# A nanobody interface on the MPN domain-containing protein

A tryptophan on a loop of the MPN domain-containing protein marked the site examined here, beside a helical surface of mixed hydrophobic and acidic residues. The binder was a 118-residue nanobody. All structures and binding effects were computed, not measured.

Target sequence: MAPESPPEDGPVLRVPAEIRDAILERARAGEPEEICGVFGGTFDPEESRVQSQYPADNVADTPRTRYRIDPEAQLEIFDRLEARGESIVGFYHSHPAGPPHPSETDAAAAAWPDRSYLIVSLEPRVVGSWRWRTTDDGDDGVDGDDTTDGDRAAETGHDGTFERERLVLE

Starting nanobody: EVQLVESGGGLVQAGGSLRLSCAASGSDLSKNSNRWYRQAPGKQRELVASIYRQGFVIYVDSVKGRFTISRDNAENTLYLQMNSLKPEDTAVYYCWDKDKSGRGVDYWGQGTQVTVSS

Here is the predicted structure of the unmutated complex.
Amino acid sequence: MAPESPPEDGPVLRVPAEIRDAILERARAGEPEEICGVFGGTFDPEESRVQSQYPADNVADTPRTRYRIDPEAQLEIFDRLEARGESIVGFYHSHPAGPPHPSETDAAAAAWPDRSYLIVSLEPRVVGSWRWRTTDDGDDGVDGDDTTDGDRAAETGHDGTFERERLVLE
Amino acid sequence: EVQLVESGGGLVQAGGSLRLSCAASGSDLSKNSNRWYRQAPGKQRELVASIYRQGFVIYVDSVKGRFTISRDNAENTLYLQMNSLKPEDTAVYYCWDKDKSGRGVDYWGQGTQVTVSS
Repeated sequence: MAPESPPEDGPVLRVPAEIRDAILERARAGEPEEICGVFGGTFDPEESRVQSQYPADNVADTPRTRYRIDPEAQLEIFDRLEARGESIVGFYHSHPAGPPHPSETDAAAAAWPDRSYLIVSLEPRVVGSWRWRTTDDGDDGVDGDDTTDGDRAAETGHDGTFERERLVLE
Repeated sequence: EVQLVESGGGLVQAGGSLRLSCAASGSDLSKNSNRWYRQAPGKQRELVASIYRQGFVIYVDSVKGRFTISRDNAENTLYLQMNSLKPEDTAVYYCWDKDKSGRGVDYWGQGTQVTVSS
């Protein structure tokens, strides 16, 4: 059983089946390292639609358990999707041996409120997607969390949570 | 005509701080992607920081935690607060703005020199 089924009236991510399949193929070919990329399309807090995907090199120091997109590569991808009239819908990465849900490392690294984070797990083979939801406590990503080491969130170490969303294949 | 004018550069000791400004005219920075780049002598121009529309920010690793990009929409001005400066930060710093109206044209300032002495 997946750790949590998405709620029937919760957020939605619509993904072309060919895009999901291409990401699965890339994830398998990239073992034992995580692969990653960016989704372009139509963003909405409740129902986003993927129109394109942009593979990115994983430049993390420990790519078997982490992913990182080079900042300049990320900006180049954003330029390309904007030129096509698309919005940033979200991100994807693979868990070759990790859990079929976001990890604490993923939660600590999440930086884009309301955007989708799609995860392709290979063992077990599961594809899920989550929205990064933050509180409106005054953090908008400009200052980051510069309070004294996050004393209200010491056990979590981050300012948000992943909300499971329904993945609809088109 | 779009113009970007940088200011605030100068000579500072290592560990010091500077605040760069980029005043824009002919373009509404709040509707575009804005960036700071820098170029050290004999090197290629490199990204420093970007502020994406509505406040999302991206920093290169070498400045993360030390530099802060921000924008004052009322003054149509982009800022770069540079703290804990190092000699390696010595460069000409350039403001960059890209019009999102579909024309795809980007604009550069003339640059402001930052020199960090040991």

Numbering runs sequentially along each chain, not by an antibody scheme. Each design was made from, and compared with, the best so far, called the parent. Residues belong to the binder unless assigned to the target.

In the starting model, CDR2 lay across the target's helical surface and reached its W112 loop. R35 in CDR1, D61 in the framework and K100 in CDR3 formed salt bridges with target D79, R68 and E82, respectively.

## CDR2 and the neighboring loops

When R53K and I58G were assessed together, the binder was predicted to fall far short of the parent. R53 had paired with target E82, while I58 had rested against target P71, Q74, L75, F78 and W112. The variant could not be placed reliably. Glycine may have left this largely hydrophobic patch uncovered, although the two mutations were not separated.

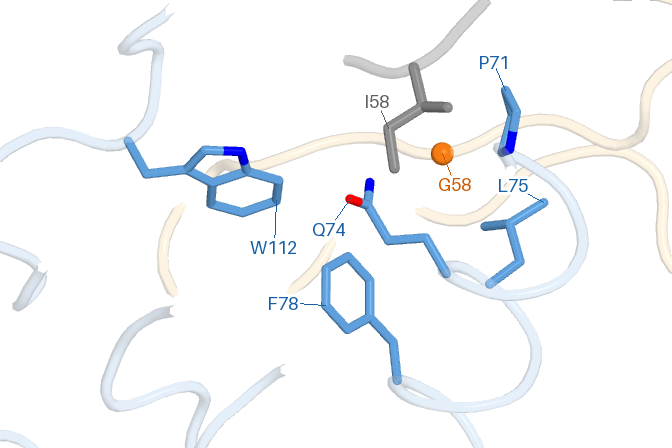
I58G with target P71, Q74, L75, F78 and W112, showing the old side chain in gray, the new in orange and target residues in blue. Dashes in these pictures mark polar contacts in a single prediction; the text follows the consensus of the predictions, so the two can differ.

The Q54E variant was predicted to bind better and became the parent. In CDR2, Q54 had made no lasting contact, whereas E54 just reached R115 on a target strand. Attraction between the new carboxylate and the arginine plausibly explained the gain.

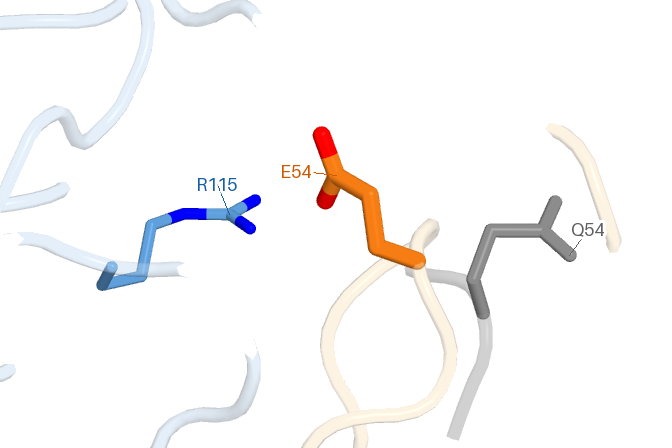
Q54E with target R115.

Upon S101A, the complex was predicted to form about as readily, and the parent was retained. Neither side chain at this CDR3 position held a contact. The binder shifted and F56 lost its packing against target R115, at no evident cost.

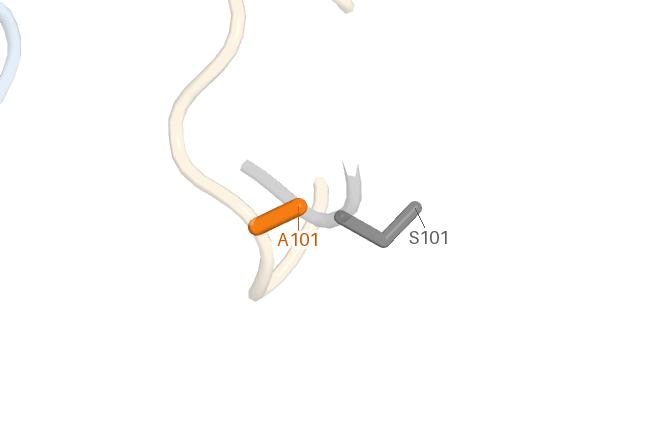
S101A, with no target residue close enough to draw.

Assessment of Y52F gave a binder expected to underperform the parent. Y52 had contacted target F78, E82 and I88 and hydrogen-bonded to that glutamate. Phenylalanine kept only target F78, in a shifted pose, suggesting that the hydroxyl had helped seat the ring.

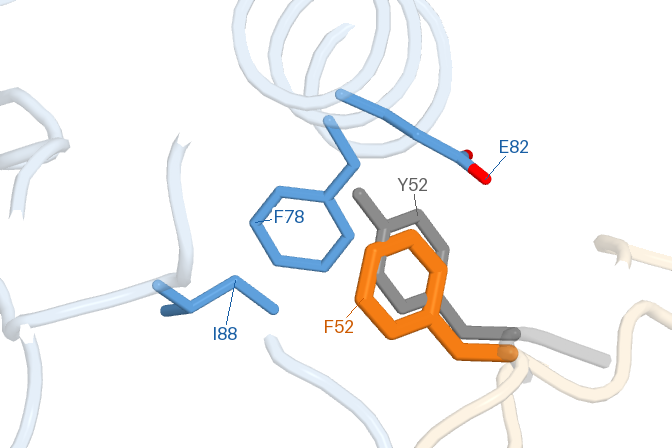
Y52F with target F78, E82 and I88.

The I58R and Y59F variant had far weaker predicted binding. Y59 had only grazed target P71, whereas I58 had covered the patch around target L75 and F78. No dependable arrangement emerged afterward. A charge on that patch was a likely cause, though Y59F could have contributed.

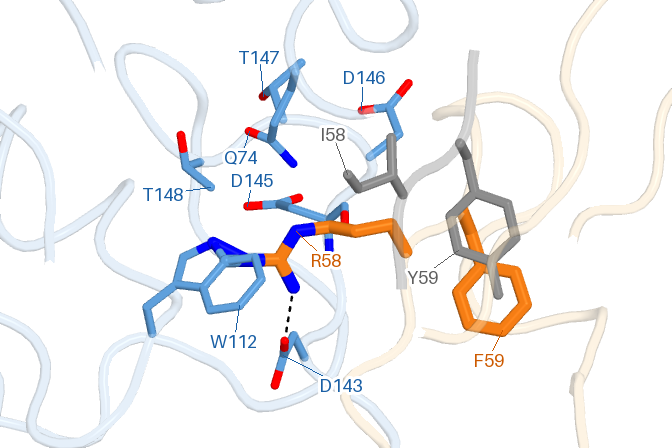
I58R and Y59F with target residues including Q74 and W112.

With N34T and F56L, the modelled complex formed less readily. Position 34 in CDR1 had no steady contact in either form. F56 had lain against target W112, P113 and R115, but after the binder moved, leucine met only the tryptophan. The reduced packing may have mattered, although neither mutation was tested alone.

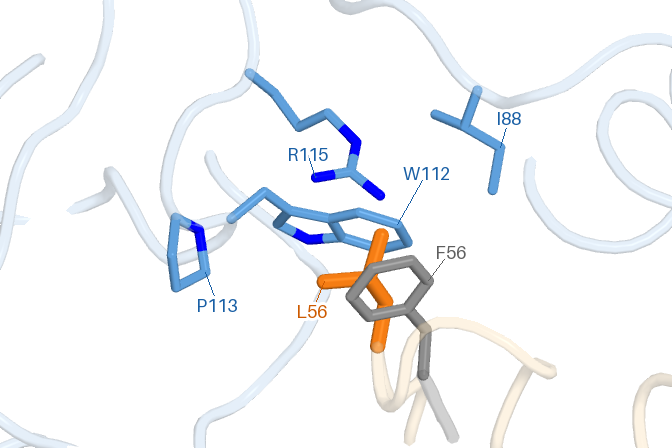
F56L with target I88, W112, P113 and R115.

F56Y and I58M, assessed together, left the binder far below the parent in predicted binding. The parent's contacts with the target's W112 loop and helical patch gave way to an uncertain placement. Both mutations were chemically mild, so side-chain shape may have been important at one or both positions.

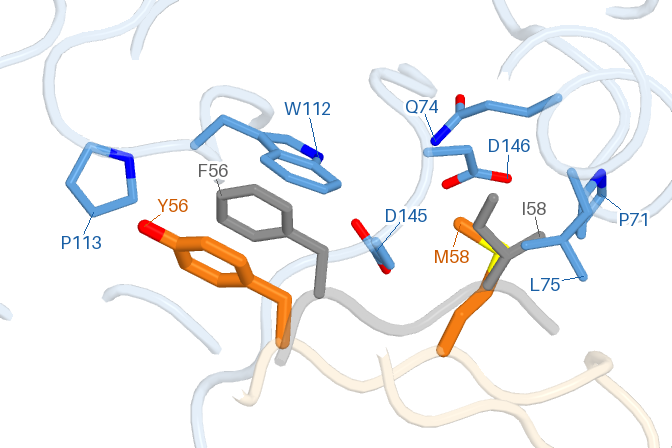
F56Y and I58M with target residues including P71, Q74, L75, W112 and P113.

The F56I and K98R variant bound better in the prediction, and both mutations joined Q54E in the parent. In CDR3, K98 had lacked a steady partner, but R98 formed salt bridges with target D79 and E82. I56 kept target W112 and P113 but not R115, and in the altered pose Y52 no longer lay against target E82. Arginine's broad charged group may have outweighed these losses, but its share was not isolated.

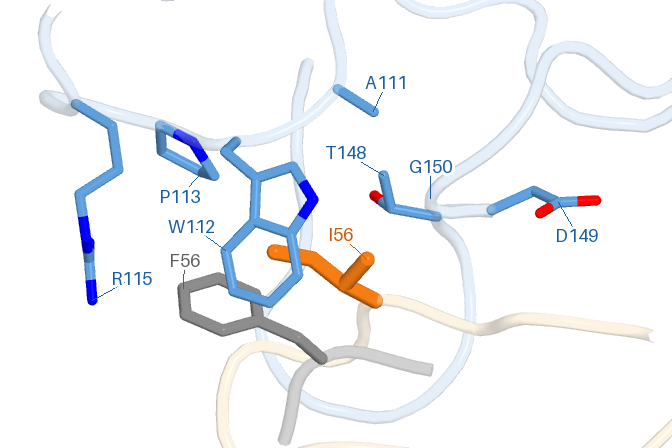
F56I with target residues including A111, W112, P113 and R115.

## Charged contacts and the surface around target L75

Upon R35Y and E54H, the complex was expected to form far less readily. R35 had contacted target L75 and paired with target D79, and E54 by now formed a salt bridge with target R115. The variant had no trustworthy pose, consistent with the removal of charges from both pairs.

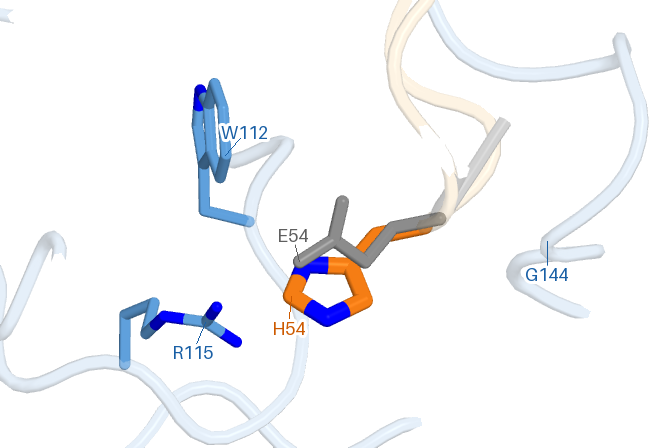
E54H, laid onto the earlier design's pose, with target W112, R115 and G144.

When Y52E and V57P were assessed, the binder was predicted to outperform the parent by a wide margin, and both were carried forward. Y52 had contacted target L75, F78 and W112; E52 kept only the tryptophan. The binder repositioned, bringing E54 against target W112 and breaking the bridge between R98 and target E82. Position 57 made no steady contact before or after. Proline may have stiffened CDR2, but the contacts did not explain a gain this large or show which mutation supplied it.

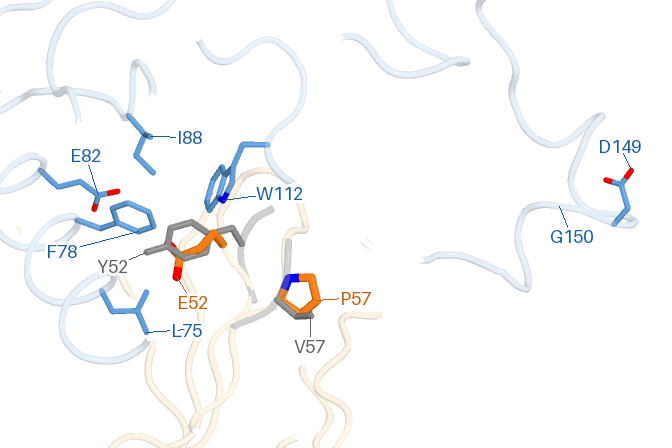
Y52E and V57P with target residues including L75, F78, E82, I88 and W112.

The S50T variant was computed to bind far worse. Both serine and threonine at this CDR2 position rested on target L75, so the contacts offered no explanation. There may have been too little room for the added methyl group.

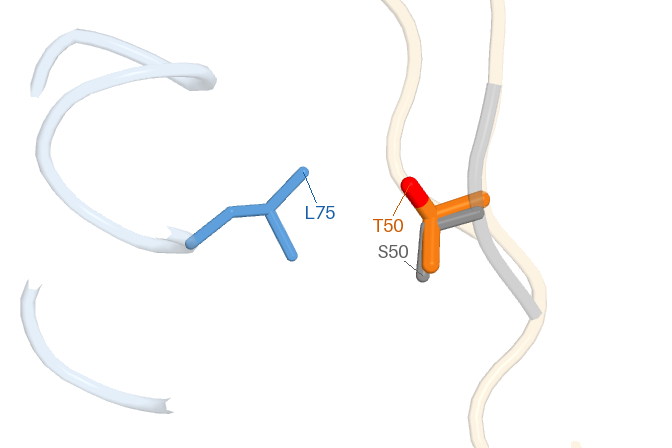
S50T with target L75.

After R35L, predicted complex formation was far less favorable. The arginine's contacts with target L75 and D79 gave way to an unresolved placement. Leucine could in principle pack against another leucine but could not pair with aspartate, which pointed to a need for the charge.

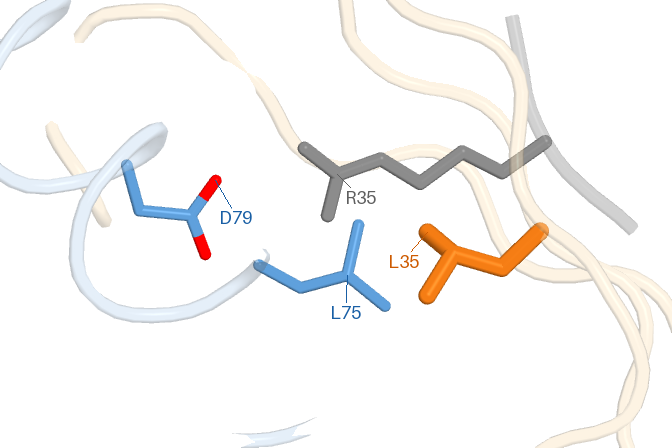
R35L with target L75 and D79.

Assessed as a pair, E52S and E54D gave a binder predicted to trail far behind the parent. Both glutamates had lain against target W112. S52 merely brushed it, and D54 kept only the salt bridge to target R115. The pose shifted, with I58 gaining target Q74 and F78. The shorter side chains probably covered the tryptophan less well, though their separate effects were unknown.

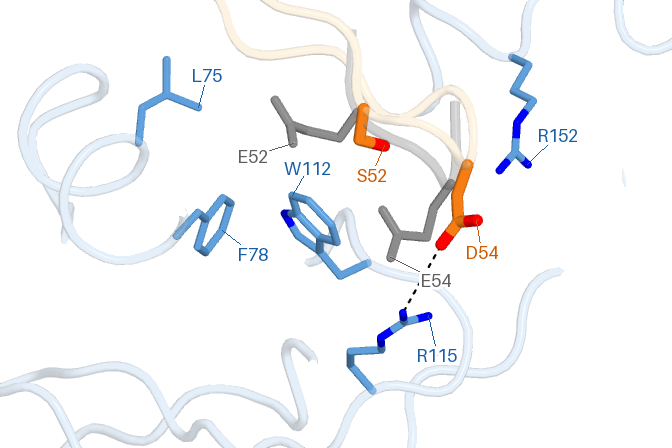
E52S and E54D with target residues including L75, F78, W112 and R115.

The R35Y variant, this time without a second mutation, was predicted to bind far worse. No reliable complex replaced the one in which R35 met target L75 and D79. As with leucine, a neutral side chain apparently could not stand in for the salt bridge.

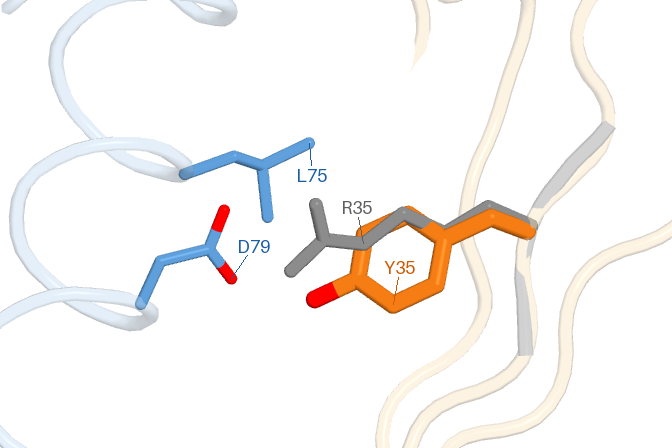
R35Y, laid onto the earlier design's pose, with target L75 and D79.

## CDR2 from target L75 to R115

Upon S50I and E52F, the modelled complex formed far less readily. S50 had contacted target L75 and E52 target W112, but the variant's position was too uncertain to assign contacts. Crowding at position 50 would agree with S50T, although E52F may have added to the loss.

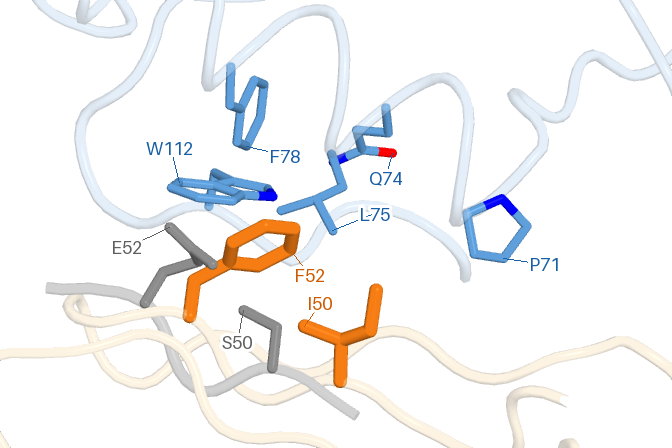
S50I and E52F with target P71, Q74, L75, F78 and W112.

On assessment of E54G, the binder was expected to underperform the parent. Glycine gave up both the packing on target W112 and the salt bridge with target R115. E52 gained target L75 and F78, and R98 paired again with target E82, but these contacts apparently did not compensate.

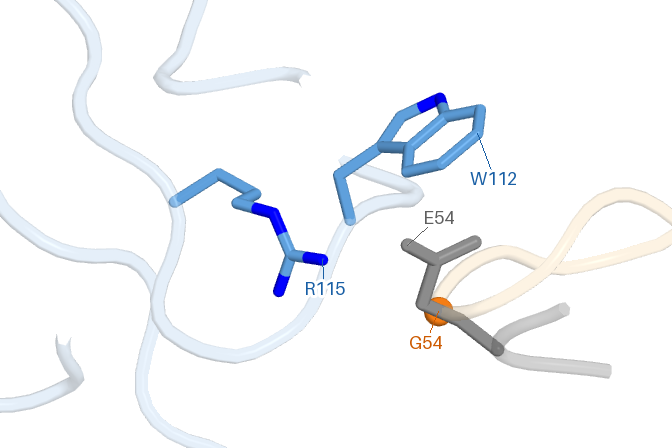
E54G with target W112 and R115.

The E52F variant had weaker predicted binding. Where glutamate had met only target W112, phenylalanine also reached target L75 and F78. However, the binder shifted and E54 lost its packing against the tryptophan. As with Y52F, a plain ring seemed less suitable here than a long side chain with a polar tip.

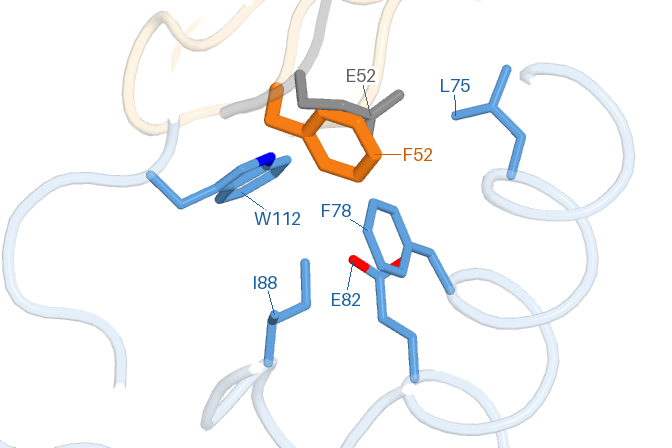
E52F with target L75, F78, E82, I88 and W112.

## The whole interface

The best design carried Y52E, Q54E, F56I, V57P and K98R. It was predicted to bind far better than the starting nanobody, and its interface was modelled with confidence.

Final nanobody: EVQLVESGGGLVQAGGSLRLSCAASGSDLSKNSNRWYRQAPGKQRELVASIEREGIPIYVDSVKGRFTISRDNAENTLYLQMNSLKPEDTAVYYCWDRDKSGRGVDYWGQGTQVTVSS

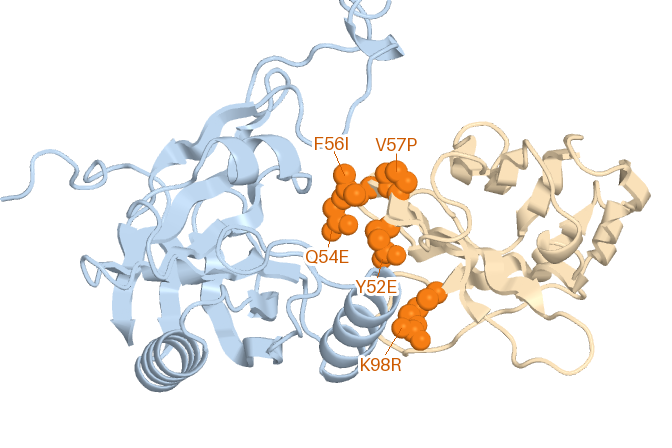
The final complex, with the target in pale blue, the binder in pale orange and side chains that differ from the start as orange spheres.

The predictions favored hydrophobic packing around target L75, flanked by complementary charges. On the helical surface, this meant isoleucine at 58, a small serine at 50 and arginine at 35 paired with target D79. Arginine at 98 reached the same aspartate, although it was tested only alongside F56I. Framework L47 contacted target E72 and L75, and D61 paired with target R68, but neither was varied.

Around target W112, the predictions favored glutamate at 54, long enough to lie against the ring while pairing with target R115. Glutamate at 52, isoleucine at 56 and proline at 57 completed this region, each introduced as part of a double mutation. The changes to avoid, by the same predictions, were neutral residues at 35, branched residues at 50, phenylalanine at 52 and shortening of the glutamates. Every design that replaced I58 also fared far worse, though each carried a second mutation.